Engineer: The target is a dehydrogenase from Burkholderiales, possibly just one domain of it, with this sequence: MTTAIPRTPQAFNAASASAEEAAVCEPIEQYFRGHANDDVAFMRQAFLPTAHIESMREGVFTSWPRETYGERFKGTPAADEATRRRTIDWIDVHGNAACAKITLVHGATTFTDYFVLLKTAEGWKIANKAFHGQPT

The starting binder is this nanobody: QVQLQESGGGLVQPGGSLRLSCIASGRTSSVFLMGWFRQVPGKERTFVSGISLNTGRTYYVNSVKGRFTISRDRAKNTVYLQMNSLKPEDTAVYYCAADSSEWDYFYWGQGTQVTVSS

Where do they meet?

Analyst: The site spans a helical stretch of the target, including Thr68, Glu71 and Arg72, and strands carrying Arg57, Val60, Thr62 and Trp64. The binder's CDR1 and CDR2 loops mainly face the helix, while CDR3 and some framework residues lie against the strands. Numbering is sequential along each chain, with no antibody scheme. All structures here are models, and the outcomes are predicted from them rather than measured.

Engineer: What happens with binder Leu33 to Phe, in CDR1?

Analyst: The variant ranks lower than the starting design. Leucine rests against target Trp64, but with phenylalanine the model finds no reliable arrangement of the complex, so the cause is unclear.

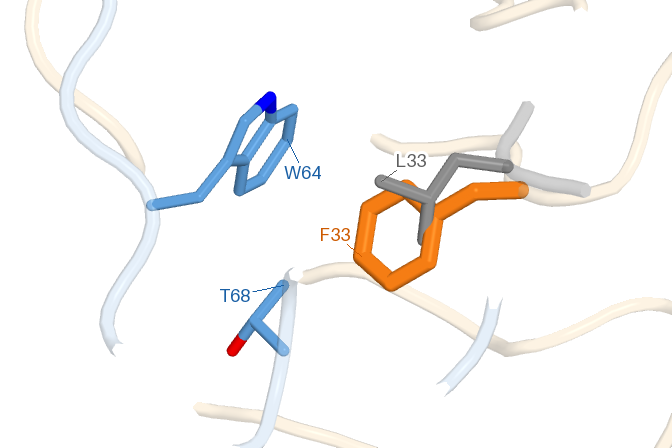
Leu33 to Phe beside target Trp64 and Thr68, with the old side chain gray, the new one orange and target residues blue. In every panel, a dashed line is a polar contact in that particular model; the text goes by what most predictions agree on, which may be fewer bonds.

Engineer: And Trp103 to Gly, in the binder's CDR3?

Analyst: Predicted affinity increases greatly, making this the best design so far. Tryptophan lies against target Ala108, whereas glycine's backbone hydrogen-bonds to target Arg57. Binder Glu102 also gains a salt bridge with target Arg84, although binder Arg57 and Trp108 lose polar contacts. Shedding the side chain probably lets the loop settle closer.

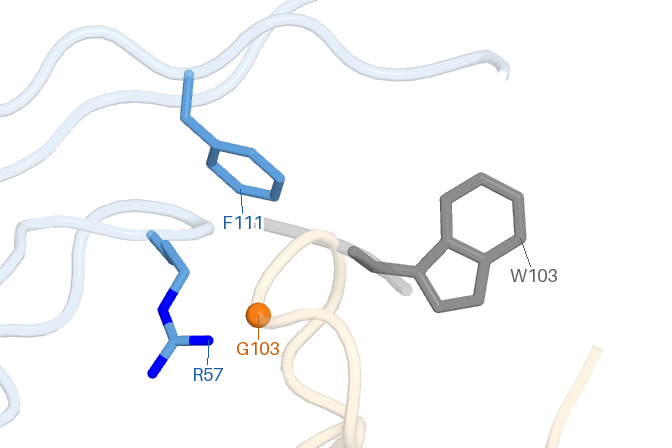
Trp103 to Gly near target Arg57 and Phe111, with the old binder laid onto the new pose.

Engineer: What about Ser101 to Thr together with Phe106 to Ile, both in that loop?

Analyst: The pair is computed to be favorable, and both mutations are carried forward. Threonine keeps serine's backbone hydrogen bond to target Arg72 and adds packing against it. Isoleucine retains phenylalanine's contact with target Arg57 but gives up Thr62 and Trp64, and binder Phe37 now reaches Thr62. This variant alone cannot say which mutation helps.

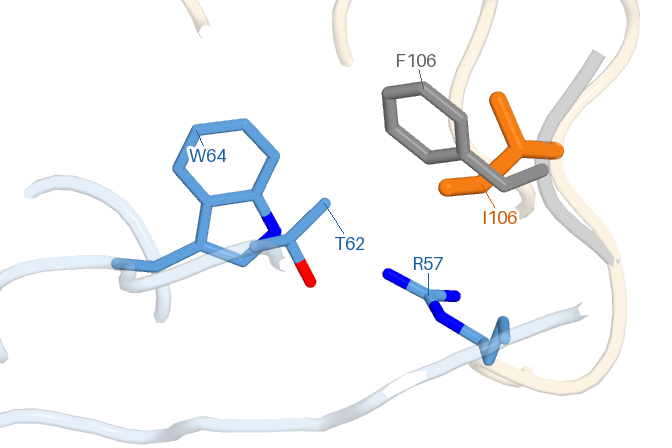
Phe106 to Ile with target Arg57, Thr62 and Trp64.

Engineer: How does binder Tyr105 to Phe, also in CDR3, fare?

Analyst: It is predicted to bind much more weakly than the best design so far. Either ring only grazes target Arg57, so the contacts don't explain why removing a hydroxyl costs so much.

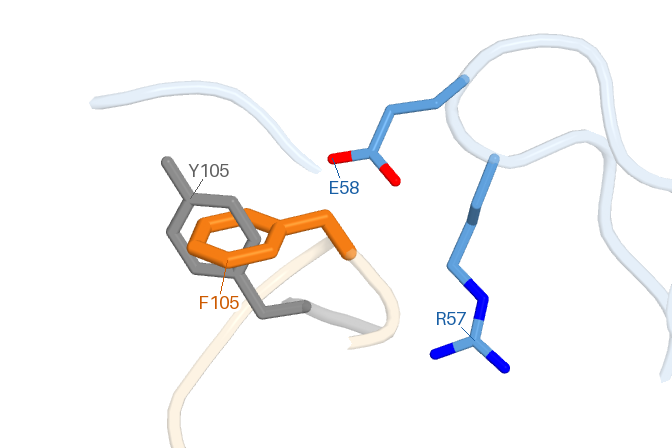
Tyr105 to Phe near target Arg57 and Glu58.

Engineer: And Tyr59 to Phe, in the binder's CDR2?

Analyst: This ranks higher and becomes the best design so far. Tyrosine touches target Thr68 and hydrogen-bonds to Glu71. Phenylalanine gives up that bond but lies against Glu67, Thr68 and Glu71, while binder Asp99 gains contact with target Trp64. Nonpolar packing along the helix seems to be worth more here than the hydroxyl.

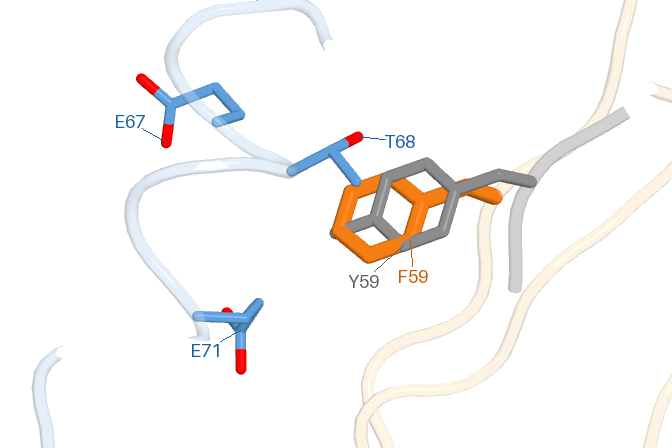
Tyr59 to Phe with target Glu67, Thr68 and Glu71.

Engineer: What does Ile106 to Leu do in the binder's CDR3?

Analyst: Predicted affinity decreases, so isoleucine stays. Both isomers contact target Arg57, but with leucine, binder Asp99 loses its contact with target Trp64. Isoleucine branches closer to the backbone, which may hold the loop in a more suitable shape.

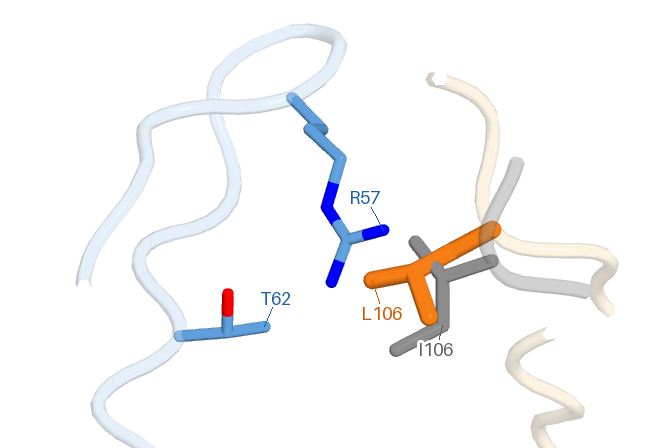
Ile106 to Leu near target Arg57 and Thr62.

Engineer: Suppose the binder takes Phe59 to Tyr along with Tyr105 to Lys.

Analyst: The ranking is about the same, and neither mutation is kept. Tyr59 recovers its hydrogen bond to target Glu71 and loses Glu67. Lys105, like tyrosine, only brushes target Arg57. Binder Asp104 gains a salt bridge with target Arg72, while binder Glu102 loses its own with Arg84. Effects may cancel, but position 105 apparently need not be aromatic in this combination.

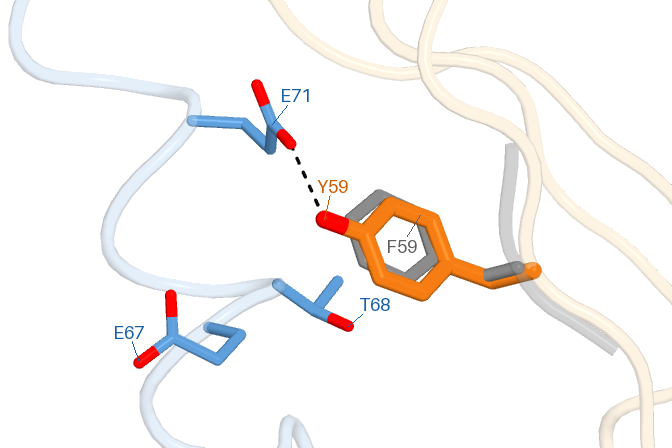
Phe59 to Tyr with target Glu67, Thr68 and Glu71.

Engineer: What about binder Phe32 to Val in CDR1, with Asn54 to Asp in CDR2?

Analyst: By the model, that variant is far less likely to bind. Phenylalanine covers target Glu71 and Arg72, whereas the smaller valine touches Arg72 and Lys74. Aspartate stays against Lys74 but loses asparagine's hydrogen bond to the backbone of Glu71, plausibly because its side chain cannot donate one. Both mutations remove contact with Glu71, and their effects cannot be separated.

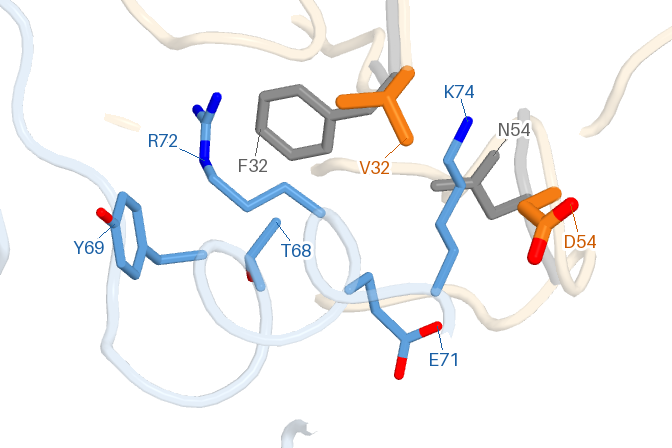
Phe32 to Val and Asn54 to Asp with target Thr68, Tyr69, Glu71, Arg72 and Lys74.

Engineer: And Gly103 to Thr, in the binder's CDR3?

Analyst: It is computed to be strongly unfavorable. The backbone hydrogen bond to target Arg57 disappears, and threonine makes only glancing contact with target Thr109 and Phe111. Binder Glu102 loses its salt bridge with target Arg84 too. Since tryptophan also ranks far below glycine, the loop probably needs glycine's small size or backbone freedom.

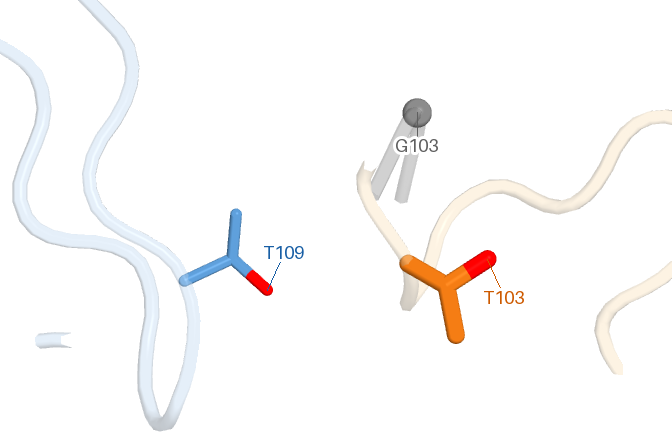
Gly103 to Thr near target Thr109, with the old binder laid onto the new pose.

Engineer: How about binder Ile106 to Trp?

Analyst: Predicted affinity decreases sharply. Tryptophan keeps target Arg57, adds Thr62 and Trp64, and forms a backbone hydrogen bond to Glu58. However, binder Phe37 and Asp99 both lose target Trp64, and binder Phe59 loses Glu67. The large ring seems to make its contacts at the expense of the surrounding interface.

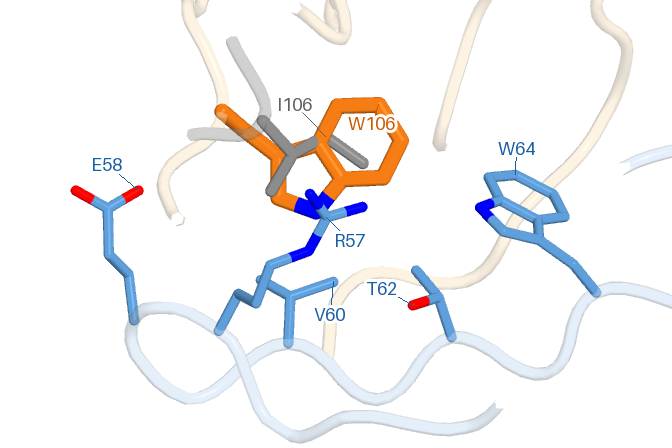
Ile106 to Trp with target Arg57, Glu58, Val60, Thr62 and Trp64.

Engineer: What comes of Ser52 to Glu, in the binder's CDR2?

Analyst: The variant ranks far lower. Serine sits against target Glu71 and hydrogen-bonds to it, while the glutamate variant cannot be placed with confidence. A longer, negative side chain would plausibly crowd and repel Glu71.

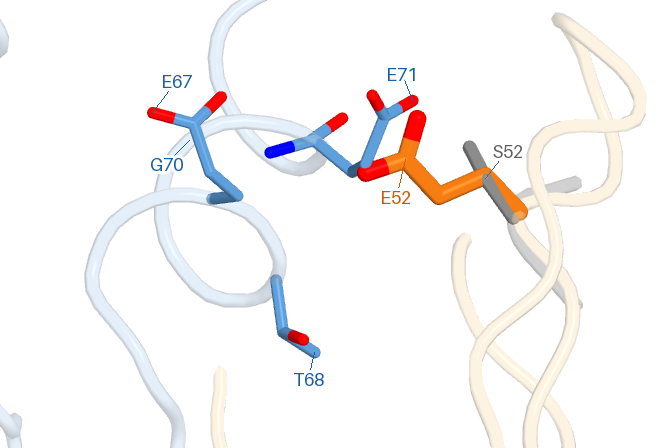
Ser52 to Glu near target Glu67, Thr68, Gly70 and Glu71, with the variant laid onto the earlier design's pose.

Engineer: And binder Thr101 to Ser, by itself?

Analyst: Predicted affinity is essentially unchanged, and threonine stays. Both residues hydrogen-bond to target Arg72 through the backbone, so the methyl group seems dispensable, although binder Asp99 loses contact with target Trp64. This suggests that Phe106 to Ile supplies most of the earlier pair's gain, though position 59 now differs.

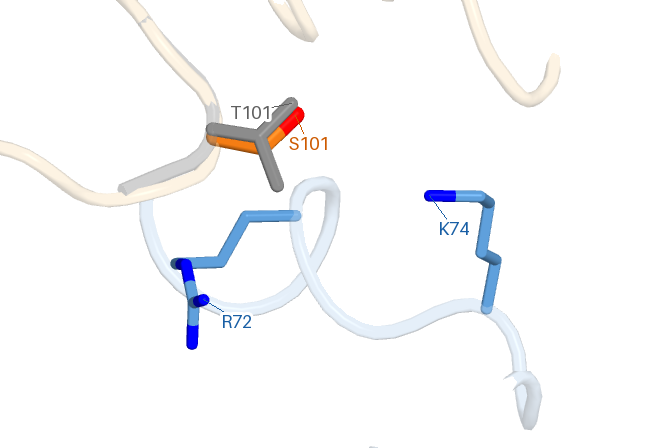
Thr101 to Ser near target Arg72 and Lys74.

Engineer: What does binder Phe59 to Leu give?

Analyst: It ranks about level with the best design so far and is not adopted. Leucine keeps target Thr68 and trades Glu67 and Glu71 for Trp64 and Pro65, while binder Asn54 loses its hydrogen bond to Glu71. The position seems to accept a nonpolar side chain with or without a ring.

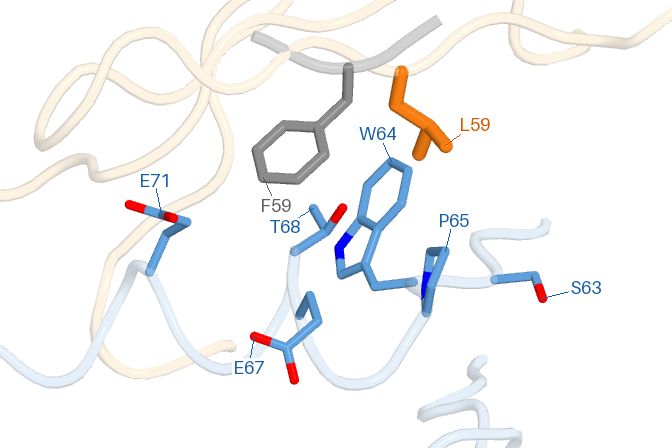
Phe59 to Leu with target Ser63, Trp64, Pro65, Glu67, Thr68 and Glu71.

Engineer: What about Thr101 to Asp plus Ile106 to Asp, in the binder's CDR3?

Analyst: The model makes this variant much less likely to bind. The original residues meet target Arg72 and Arg57 respectively, which might look inviting for acids, yet no trustworthy complex emerges. Replacing isoleucine's packing with a partly buried charge could be costly, but neither mutation can be singled out.

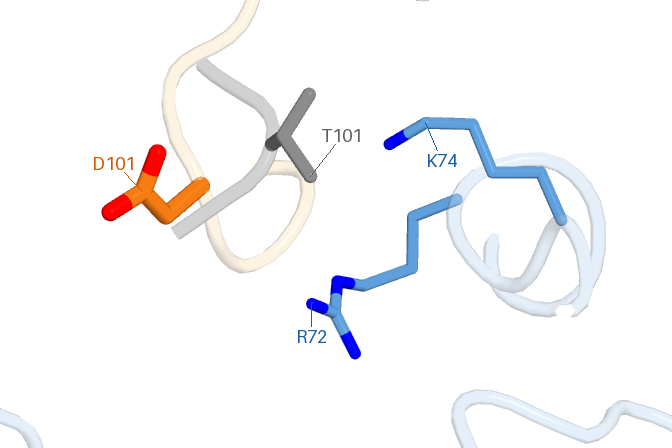
Thr101 to Asp near target Arg72 and Lys74, with the variant laid onto the earlier design's pose.

Engineer: And binder Thr55 to Lys in CDR2, with Thr101 to Glu?

Analyst: Together they are predicted to bind far more weakly. Lysine still touches target Glu71, but a backbone hydrogen bond replaces threonine's side-chain one, and its positive charge lands near target Arg44. Glu101 keeps the backbone bond to target Arg72 and adds a salt bridge with Lys74. Binder Phe37 loses target Thr62 and Trp64. Repulsion and lost packing may outweigh the new bridge, though either mutation could be responsible.

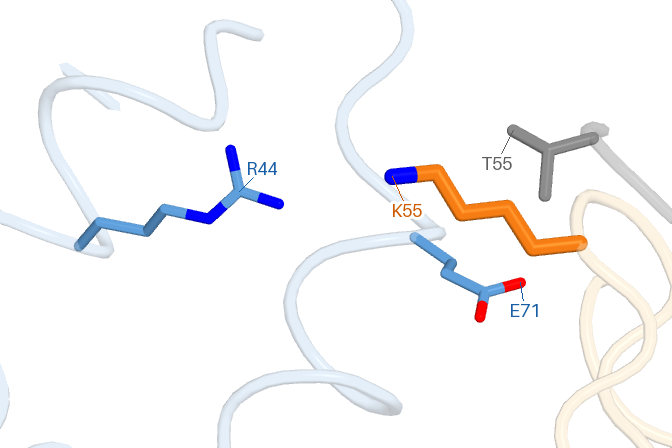
Thr55 to Lys with target Arg44 and Glu71.

Engineer: How does the binder's own Arg57 to Tyr, in CDR2, turn out?

Analyst: It is computed to be unfavorable. The arginine lies close to the like charge of target Arg44 but forms a salt bridge with target Glu67. Tyrosine keeps only the contact with Glu71, and binder Phe59 slips off target Glu67 and Glu71. The bridge and neighboring packing probably matter more than relief from repulsion.

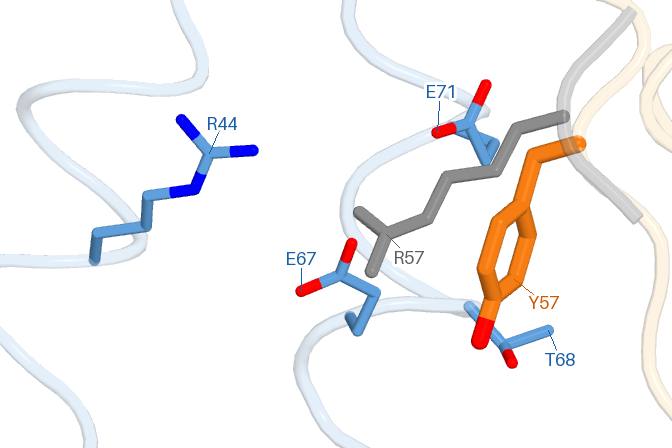
Binder Arg57 to Tyr with target Arg44, Glu67, Thr68 and Glu71.

Engineer: What about binder Leu33 to Phe on the best design so far?

Analyst: The ranking hardly moves, so leucine stays. Both side chains rest against target Trp64 and Thr68. The same mutation ranks lower in the starting design, so tolerance for the ring apparently depends on the rest of the interface.

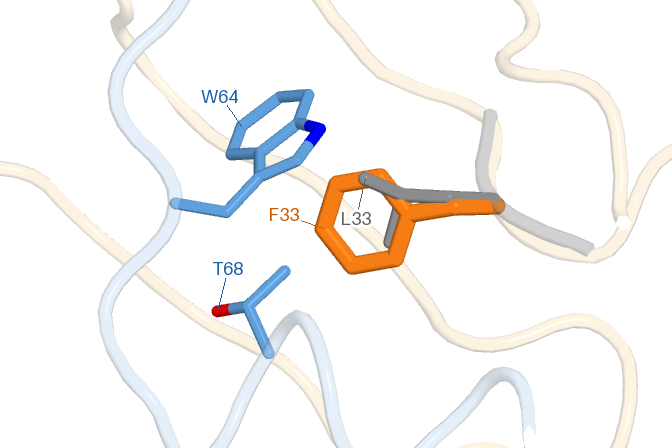
Leu33 to Phe with target Trp64 and Thr68.

Engineer: Which design is best overall?

Analyst: The one carrying Tyr59 to Phe, Ser101 to Thr, Trp103 to Gly and Phe106 to Ile. It ranks far higher than the start, and its interface is modeled with confidence.

Its sequence is: QVQLQESGGGLVQPGGSLRLSCIASGRTSSVFLMGWFRQVPGKERTFVSGISLNTGRTFYVNSVKGRFTISRDRAKNTVYLQMNSLKPEDTAVYYCAADSTEGDYIYWGQGTQVTVSS

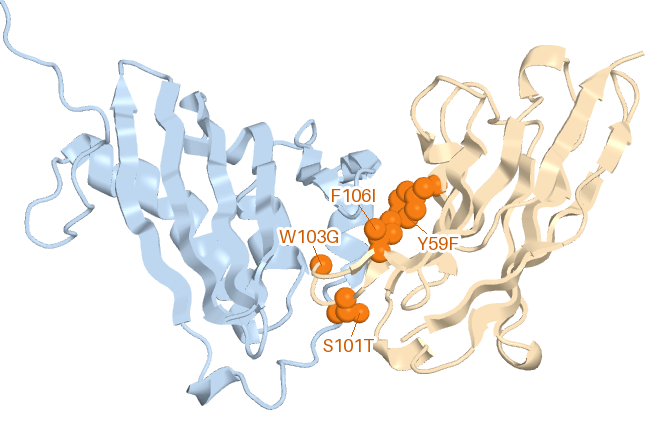
The whole final complex, with the target pale blue, the binder pale orange and side chains that differ from the start as orange spheres.

Engineer: So what does this target want from a binder?

Analyst: At the helix, the predictions favor surrounding target Glu71 with small hydrogen-bond donors, namely binder Ser52, Asn54 and Thr55, with Phe32 alongside. Binder position 59 suits a nonpolar phenylalanine or leucine, and binder Arg57 supplies a positive partner for target Glu67. On the strands, binder Leu33, Phe37 and Phe47 cover target Trp64.

In CDR3, they favor glycine at 103 and isoleucine at 106 against target Arg57, with threonine or serine at 101 beside target Arg72. Binder Asp99 and Glu102 pair with target Arg57 and Arg84 in the final model, though neither is varied.

They disfavor an acid at binder position 52, threonine or tryptophan at 103, leucine or tryptophan at 106 and, for unclear reasons, phenylalanine at 105. New charges at 54, 55, 101 and 106 also warrant caution, although that evidence comes only from paired mutations.